# Designing a minibinder against a bacterial DUF4440 domain-containing protein

Target sequence: MEVSKSSSKGQENEVRELYQKVIDGWNKRSADAMAEPFAEDGELIGFDGSQVIGKEEIISHLQPIFADHPTAPFVTKVKNVHLLSPEVAVLRAIAGMVPPGKSDIDPKVNTHHTLIAVKRDGKWQAVLFQNTPAQFHGRPELVQQMTEELRELL

Starting binder, 89 residues: SEEKKELRKLYKEFKELVKKLKKALKNPNVSPSDLYFLAYEYVELSNSAYDLNPNVEKSQENETEEQKELRKIFNKAFRLYYELQRENQ

Modelled complex:
């Protein structure tokens, strides 16, 4: 694997693919699939602010969530990928959720996603995924703008 | 009267959320997954309250009785929710 020969755009695409694996895992409600992109020391910060450190700990955290609740799939849009170095990337996305049995995003629970990825031994791995509520505190125009952007992907 | 109807509906939803938050605070065996989904419920209602009144958290000159009651239950839910978060860190 030739890290120093990869283009900036090629590295950004690999980070986007890493992020998509995390999202696909959530959407198919598979704890193992969602955790697979994480480094062994990777960290998840959930919607409720819960912090989970370690790939196996992430699996253990996700298993009861998927077992006990009808989770809503994410609809996501990557906003940017910033290569801070050849081996460190920050990905930002917006996300909406389509509640089970519904056909549209619930704008009250939109989130920002942050993914920090590092390249170790030629492989991009997630060291942080954070799912942060986008509350906007009574700025409905910002809620509407985010929701409309996400609705284009339905 | 449409605004009053929406305020009363949201007040009732916050009242139910406050009951759930109090129950969770008193339960040493509350599951992490149930806490996770209480966060979704809290955020959804909080955003709904701000959509109806951007100043919902603050006492305002000339607020209606329905606005005042929503403010009180909103602030109660806020205090309980953040206490729950602190207890479960």
């Amino acid at each position: 694997m030739e890290v120093s020969k990869s283009s900036s755009k090629g590295q950004e695409n690999e980070v986007r693919e890493l992020y998509q694996k995390v999202i696909d895992g959530w959407n198919k409600r598979s704890a193992d699939a969602m955790a697979e992109p994480f480094a062994e020391d990777g960290e998840l910060i959930g919607f409720d602010g819960s912090q989970v450190i370690g790939k196996e700990e992430i699996i253990s955290h996700l298993q009861p969530i998927f077992a006990d609740h009808p989770t809503a799939p994410f609809v996501t849009k990557v906003k940017n990928v910033h290569l801070l170095s050849p081996e460190v990337a920050v990905l930002r996305a917006i996300a909406g959720m389509v509640p089970p049995g519904k056909s549209d995003i619930d704008p009250k629970v939109n989130t920002h996603h942050t993914l920090i990825a590092v390249k170790r031994d030629g492989k991009w791995q997630a060291v942080l995924f954070q799912n942060t509520p986008a509350q906007f505190h009574g700025r409905p125009e910002l809620v509407q703008q985010m929701t409309e952007e996400l609705r284009e992907l339905l | 009267s449409e605004e009053k109807k929406e305020l009363r509906k949201l007040y009732k939803e916050f009242k139910e959320l406050v009951k759930k938050l109090k129950k969770a605070l008193k339960n040493p065996n509350v599951s992490p997954s149930d806490l996770y989904f209480l966060a979704y419920e809290y955020v959804e209602l909080s955003n709904s309250a701000y959509d109806l009144n951007p100043n919902v958290e603050k006492s305002q000159e000339n607020e209606t009785e329905e606005q005042k009651e929503l403010r009180k239950i909103f602030n109660k839910a806020f205090r309980l929710y953040y206490e729950l978060q602190r207890e479960n860190q």

The site on the target combines helical residues (W26, H61, P64, I65, D68), strand residues (G49, M97, P133) and loops, including F47–D48, H69–A72, D106–V109 and H137–G138. The binder meets it mainly with helix 2. All structures and effects on binding here are computed estimates, and none has been measured. Each round makes replacements in the parent, the best design so far.

## Round 1

Do Y40H and E44R make the binder weaker?

Prediction: Not weaker; much stronger, in fact. On helix 2, H40 keeps the tyrosine's contacts with target F47 and V109 but loses M97. E44 lies near the like-charged target D106, whereas R44 rests against target K108 and V109. Relief of repulsion may help, though the paired replacements cannot be credited separately. This variant becomes the parent.

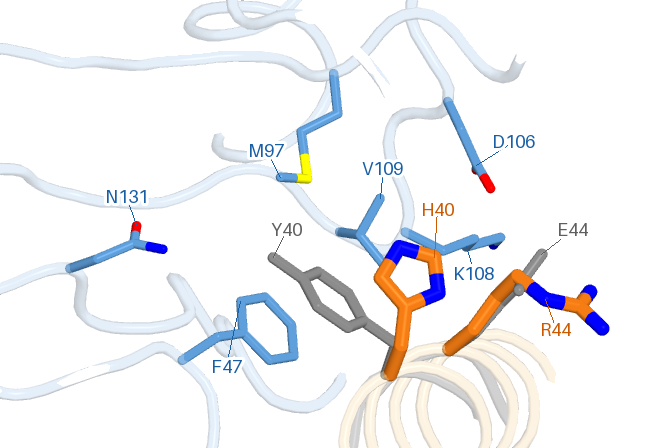
Y40H and E44R beside target F47, M97, D106, K108 and V109, with old side chains gray, new ones orange and target residues blue. Only one of the repeated predictions is pictured each time, with dashes for its possible hydrogen bonds; some don't hold up in repeat predictions, and the text doesn't count them.

## Round 2

How does S48G compare with the parent?

Prediction: It matches the parent closely. Serine and glycine at this helix 2 position both only graze target K108. Binder D51 loses its salt bridge to that lysine at no evident cost. The parent stays.

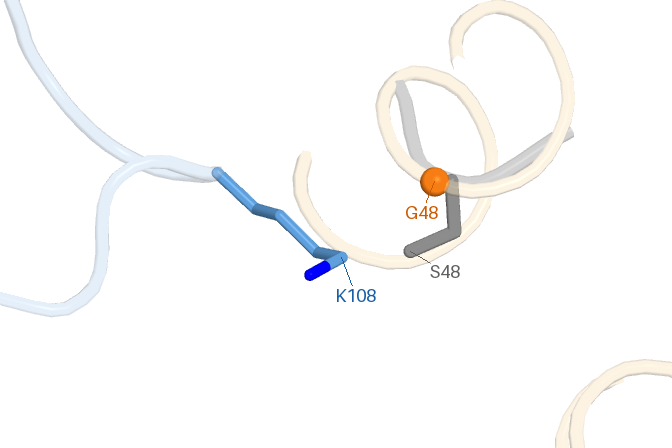
S48G beside target K108.

## Round 3

Do Y50S and P54A leave affinity intact?

Prediction: No, affinity drops. Binder Y50 lies against target H137, which the short serine hardly reaches. In the following loop, A54 makes closer contact with target G138 than proline does, but this apparently cannot offset losing the ring or the proline's rigidity. Neither is kept.

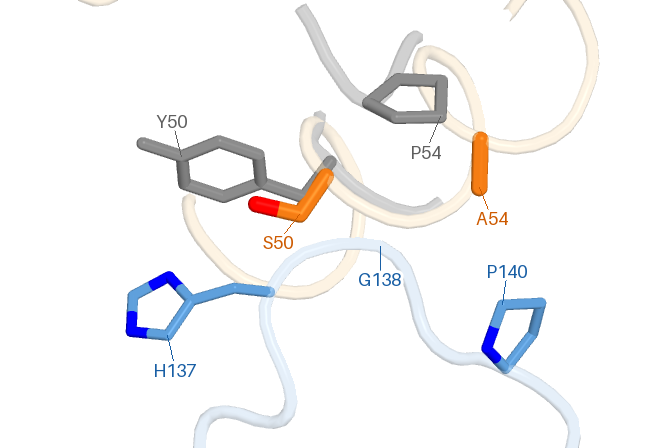
Y50S and P54A near target H137, G138 and P140.

## Round 4

Do Y36F and N47V enhance binding?

Prediction: No, they greatly reduce it. In the parent, binder Y36 nestles against target W26, F47 and I65, while binder N47 hydrogen-bonds to the backbone of target K108. The variant cannot be placed reliably on the target. Both replacements remove polar groups, and either could be responsible. The parent stays.

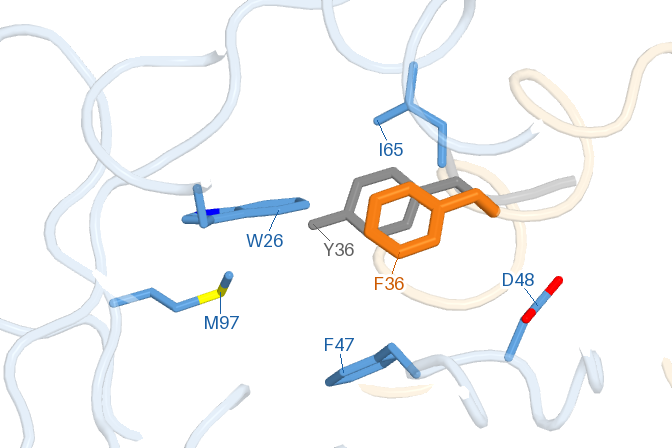
Y36F among target W26, F47, D48, I65 and M97.

## Round 5

Is the variant with Y36H and H40F a stronger binder than the parent?

Prediction: No, weaker. Binder F40 adds target M97 to its contacts with F47 and V109, but the smaller H36 retains only target I65. Losing touch with the target's aromatic W26 and F47 plausibly outweighs the gain. Both are dropped.

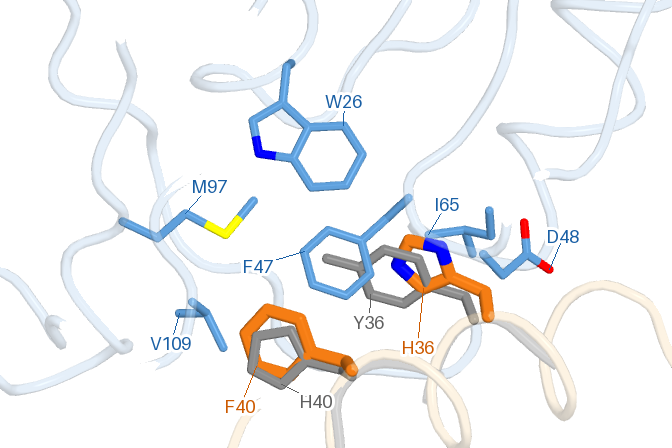
Y36H and H40F with target W26, F47, I65, M97 and V109.

## Round 6

Does Y36R weaken the binder?

Prediction: Yes, considerably. Arginine still reaches target W26 and I65 but exchanges F47 for D48. Binder S33 and D34 gain hydrogen bonds to target H69, yet these do not compensate. A flexible, charged chain seems a poor substitute for a ring in this largely hydrophobic patch. Y36 stays.

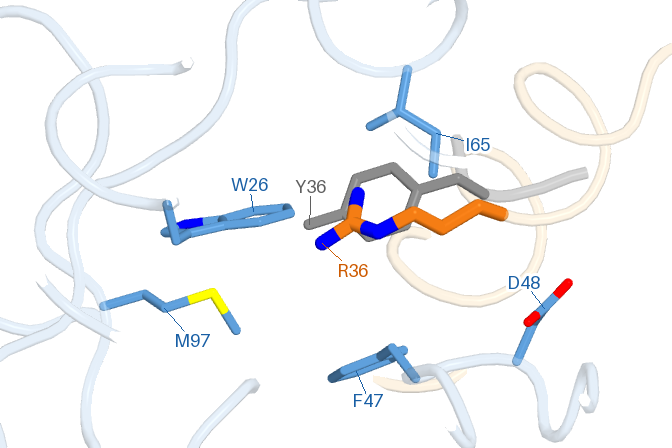
Y36R among target W26, F47, D48, I65 and M97.

## Round 7

How does Y36K measure up against the parent?

Prediction: It falls far short. The model finds no dependable binding arrangement, so there are no new contacts to read. As with arginine, the likely problem is a charge replacing the ring beside target W26, F47 and I65. The parent is unchanged.

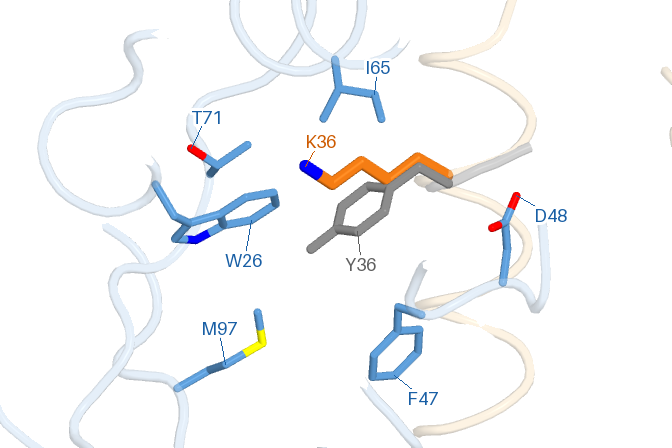
Y36K laid onto the parent's pose, near target W26, F47, I65 and M97.

## Round 8

Does S33G preserve affinity?

Prediction: Affinity actually increases. Near the start of helix 2, S33 touches target P64 and hydrogen-bonds to D68. Glycine gives these up and makes a backbone hydrogen bond to target H69. Removing the side chain may let the helix settle better, even though binder D34 now approaches the like-charged target D68. S33G joins the parent.

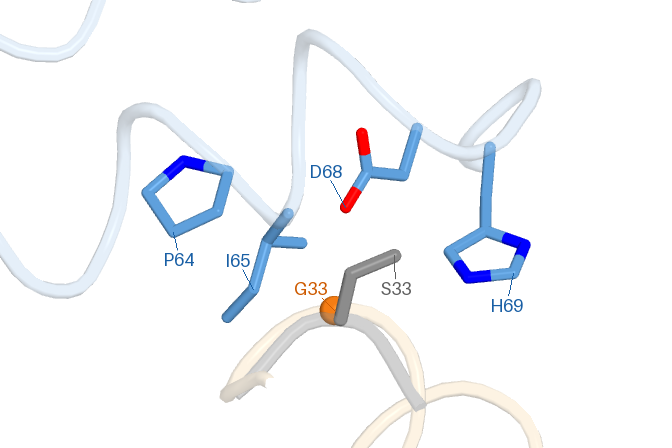
S33G beside target P64, I65, D68 and H69.

## Round 9

Do A39M and Y81L improve binding?

Prediction: No, they reduce it. Binder M39 contacts target D48 just as alanine does, while on helix 3, L81 loses the tyrosine's faint contact with that aspartate. Methionine may be too bulky here, but the contacts do not settle the cause. Neither is kept.

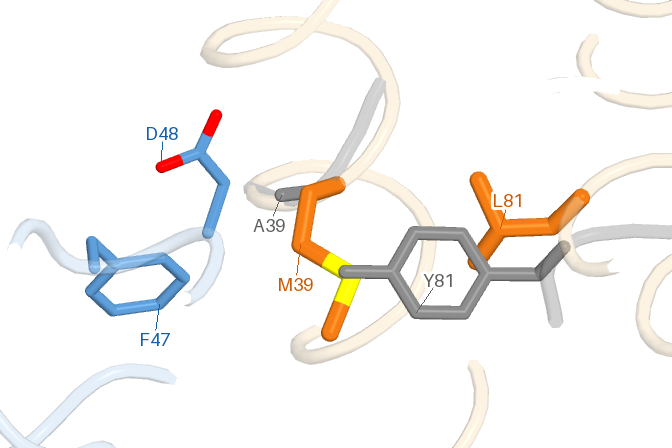
A39M and Y81L near target F47 and D48.

## Round 10

Do L35I and R44I give a stronger binder?

Prediction: No, a much weaker one. Binder I35 sits closer against target D48 than leucine does, and I44 keeps the arginine's contacts with target K108 and V109, so contacts do not explain the loss. Placing β-branched residues in helix 2, or removing positive charge near target D106, might. The parent stays.

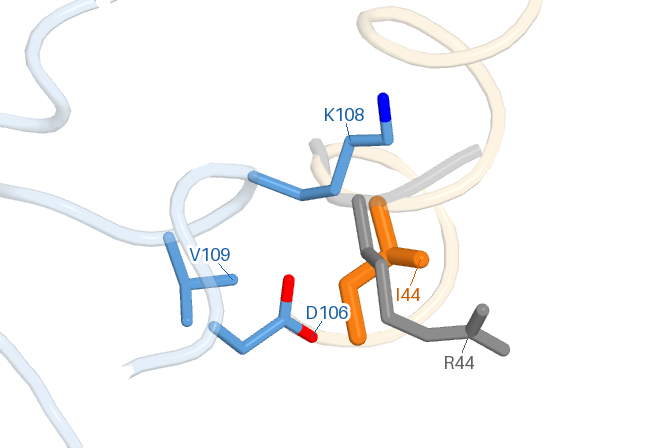
R44I beside target D106, K108 and V109.

## Round 11

Is the binder weaker with Q85H?

Prediction: Not weaker, just equivalent. On helix 3, Q85 hydrogen-bonds to the backbone of target D48, whereas histidine simply leans against that residue. The hydrogen bond appears replaceable, but with no clear gain, Q85 stays.

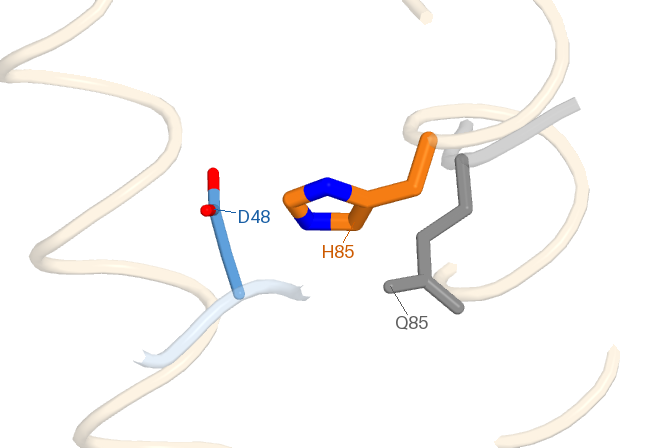
Q85H beside target D48.

## Round 12

Where does A39K stand relative to the parent?

Prediction: It falls well below the parent. Lysine keeps the contact with target D48 and adds a hydrogen bond to its backbone, but forms no salt bridge. Taken with the methionine variant, this suggests that long side chains fit poorly against the target's F47–D48 loop. A39 stays.

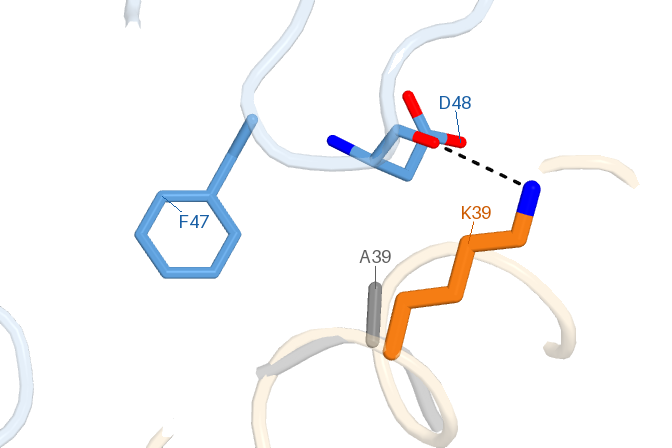
A39K beside target F47 and D48.

## Round 13

Does affinity hold up with G33D and F37L?

Prediction: No, it drops sharply. In the parent, binder G33 hydrogen-bonds to target H69 through its backbone, and binder F37 rests on the same histidine. The variant's position on the target is uncertain. Aspartate may repel target D68, and leucine lacks the flat aromatic face, but their effects cannot be separated. Both are dropped.

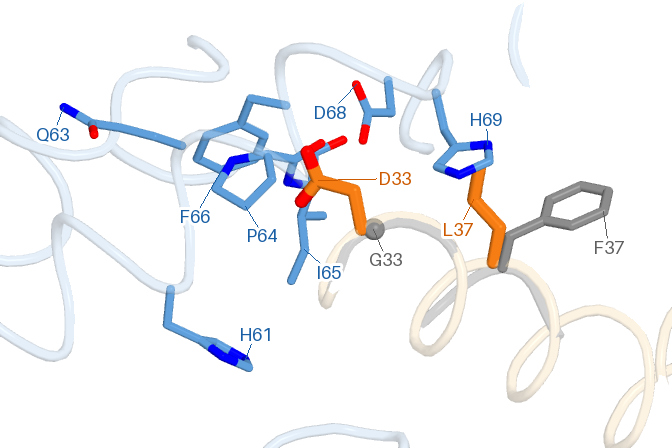
G33D and F37L laid onto the parent's pose, near target P64, I65, D68 and H69.

## Round 14

Do P32S and H40Y enhance binding?

Prediction: Yes, they do. Binder P32 touches target P64, whereas S32 contacts target H61 and hydrogen-bonds to its backbone. Restored Y40 meets target M97 and V109, as H40 does in this parent. Binder F37 gains target P70, and G33 loses its bond to target H69. The new hydrogen bond or the larger ring could account for the improvement. Both enter the parent.

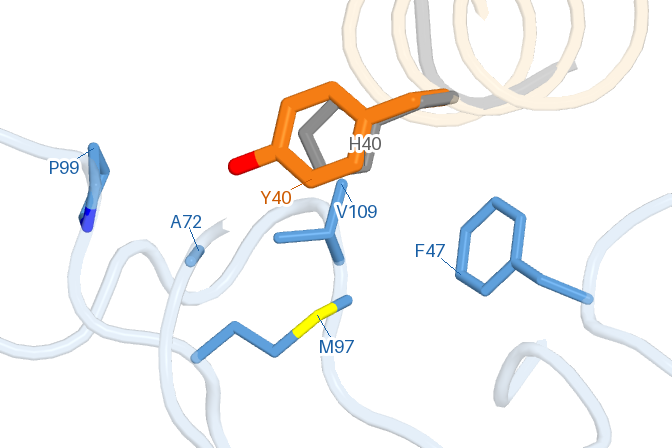
H40Y among target F47, A72, M97, P99 and V109.

## Round 15

Is the variant with L7F and P54Y stronger than the parent?

Prediction: No, equivalent. Neither binder position 7 in helix 1 nor position 54 in the loop contacts the target consistently, before or after, which probably explains the similar result. The parent stays.

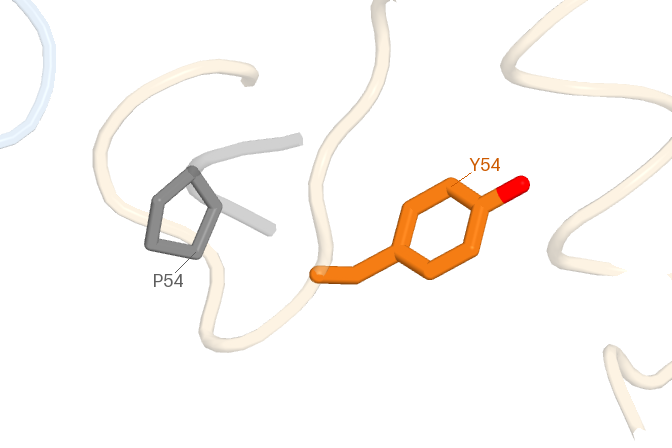
P54Y, with the old binder laid onto the new pose and no target residue close enough to draw.

## The best design

The round 14 variant is the best overall, with a confidently modelled interface and far better predicted binding than the start. It carries P32S, S33G and E44R, with position 40 back to tyrosine.

Final sequence: SEEKKELRKLYKEFKELVKKLKKALKNPNVSSGDLYFLAYEYVRLSNSAYDLNPNVEKSQENETEEQKELRKIFNKAFRLYYELQRENQ

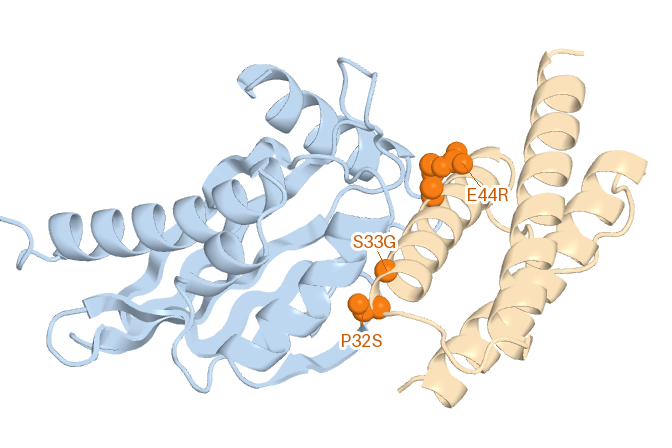
The final complex, with the target pale blue, the binder pale orange and side chains that differ from the start as orange spheres.

## What this target wants

The predictions favor an interface carried by helix 2, with aromatic side chains at its center. Binder Y36 covers target W26, F47 and I65, and every variant replacing it fares worse. Binder F37 lies against target I65 and H69–T71, and Y40 against target M97 and V109, although histidine is also workable at 40.

Around these rings, the predictions favor glycine at binder position 33 and a small alanine at 39. Binder S32 offers a hydrogen bond to target H61, and binder V43 supplies a hydrophobic contact with target F47 and P133. Further along, the favored design has arginine at 44, N47 bonding to the backbone of target K108, D51 pairing with that lysine's charge, and Y50 against target H137. Support for positions 32, 37, 40, 44, 47 and 50 comes only from paired replacements, and 43 and 51 are not varied.

The clearest things to avoid are positive charge at binder position 36 and lysine at 39. Less certainly, the predictions also disfavor methionine at 39, acidic residues at 33 or 44, and isoleucine at 35 or 44. Binder positions 7, 48, 54 and 85 appear more tolerant.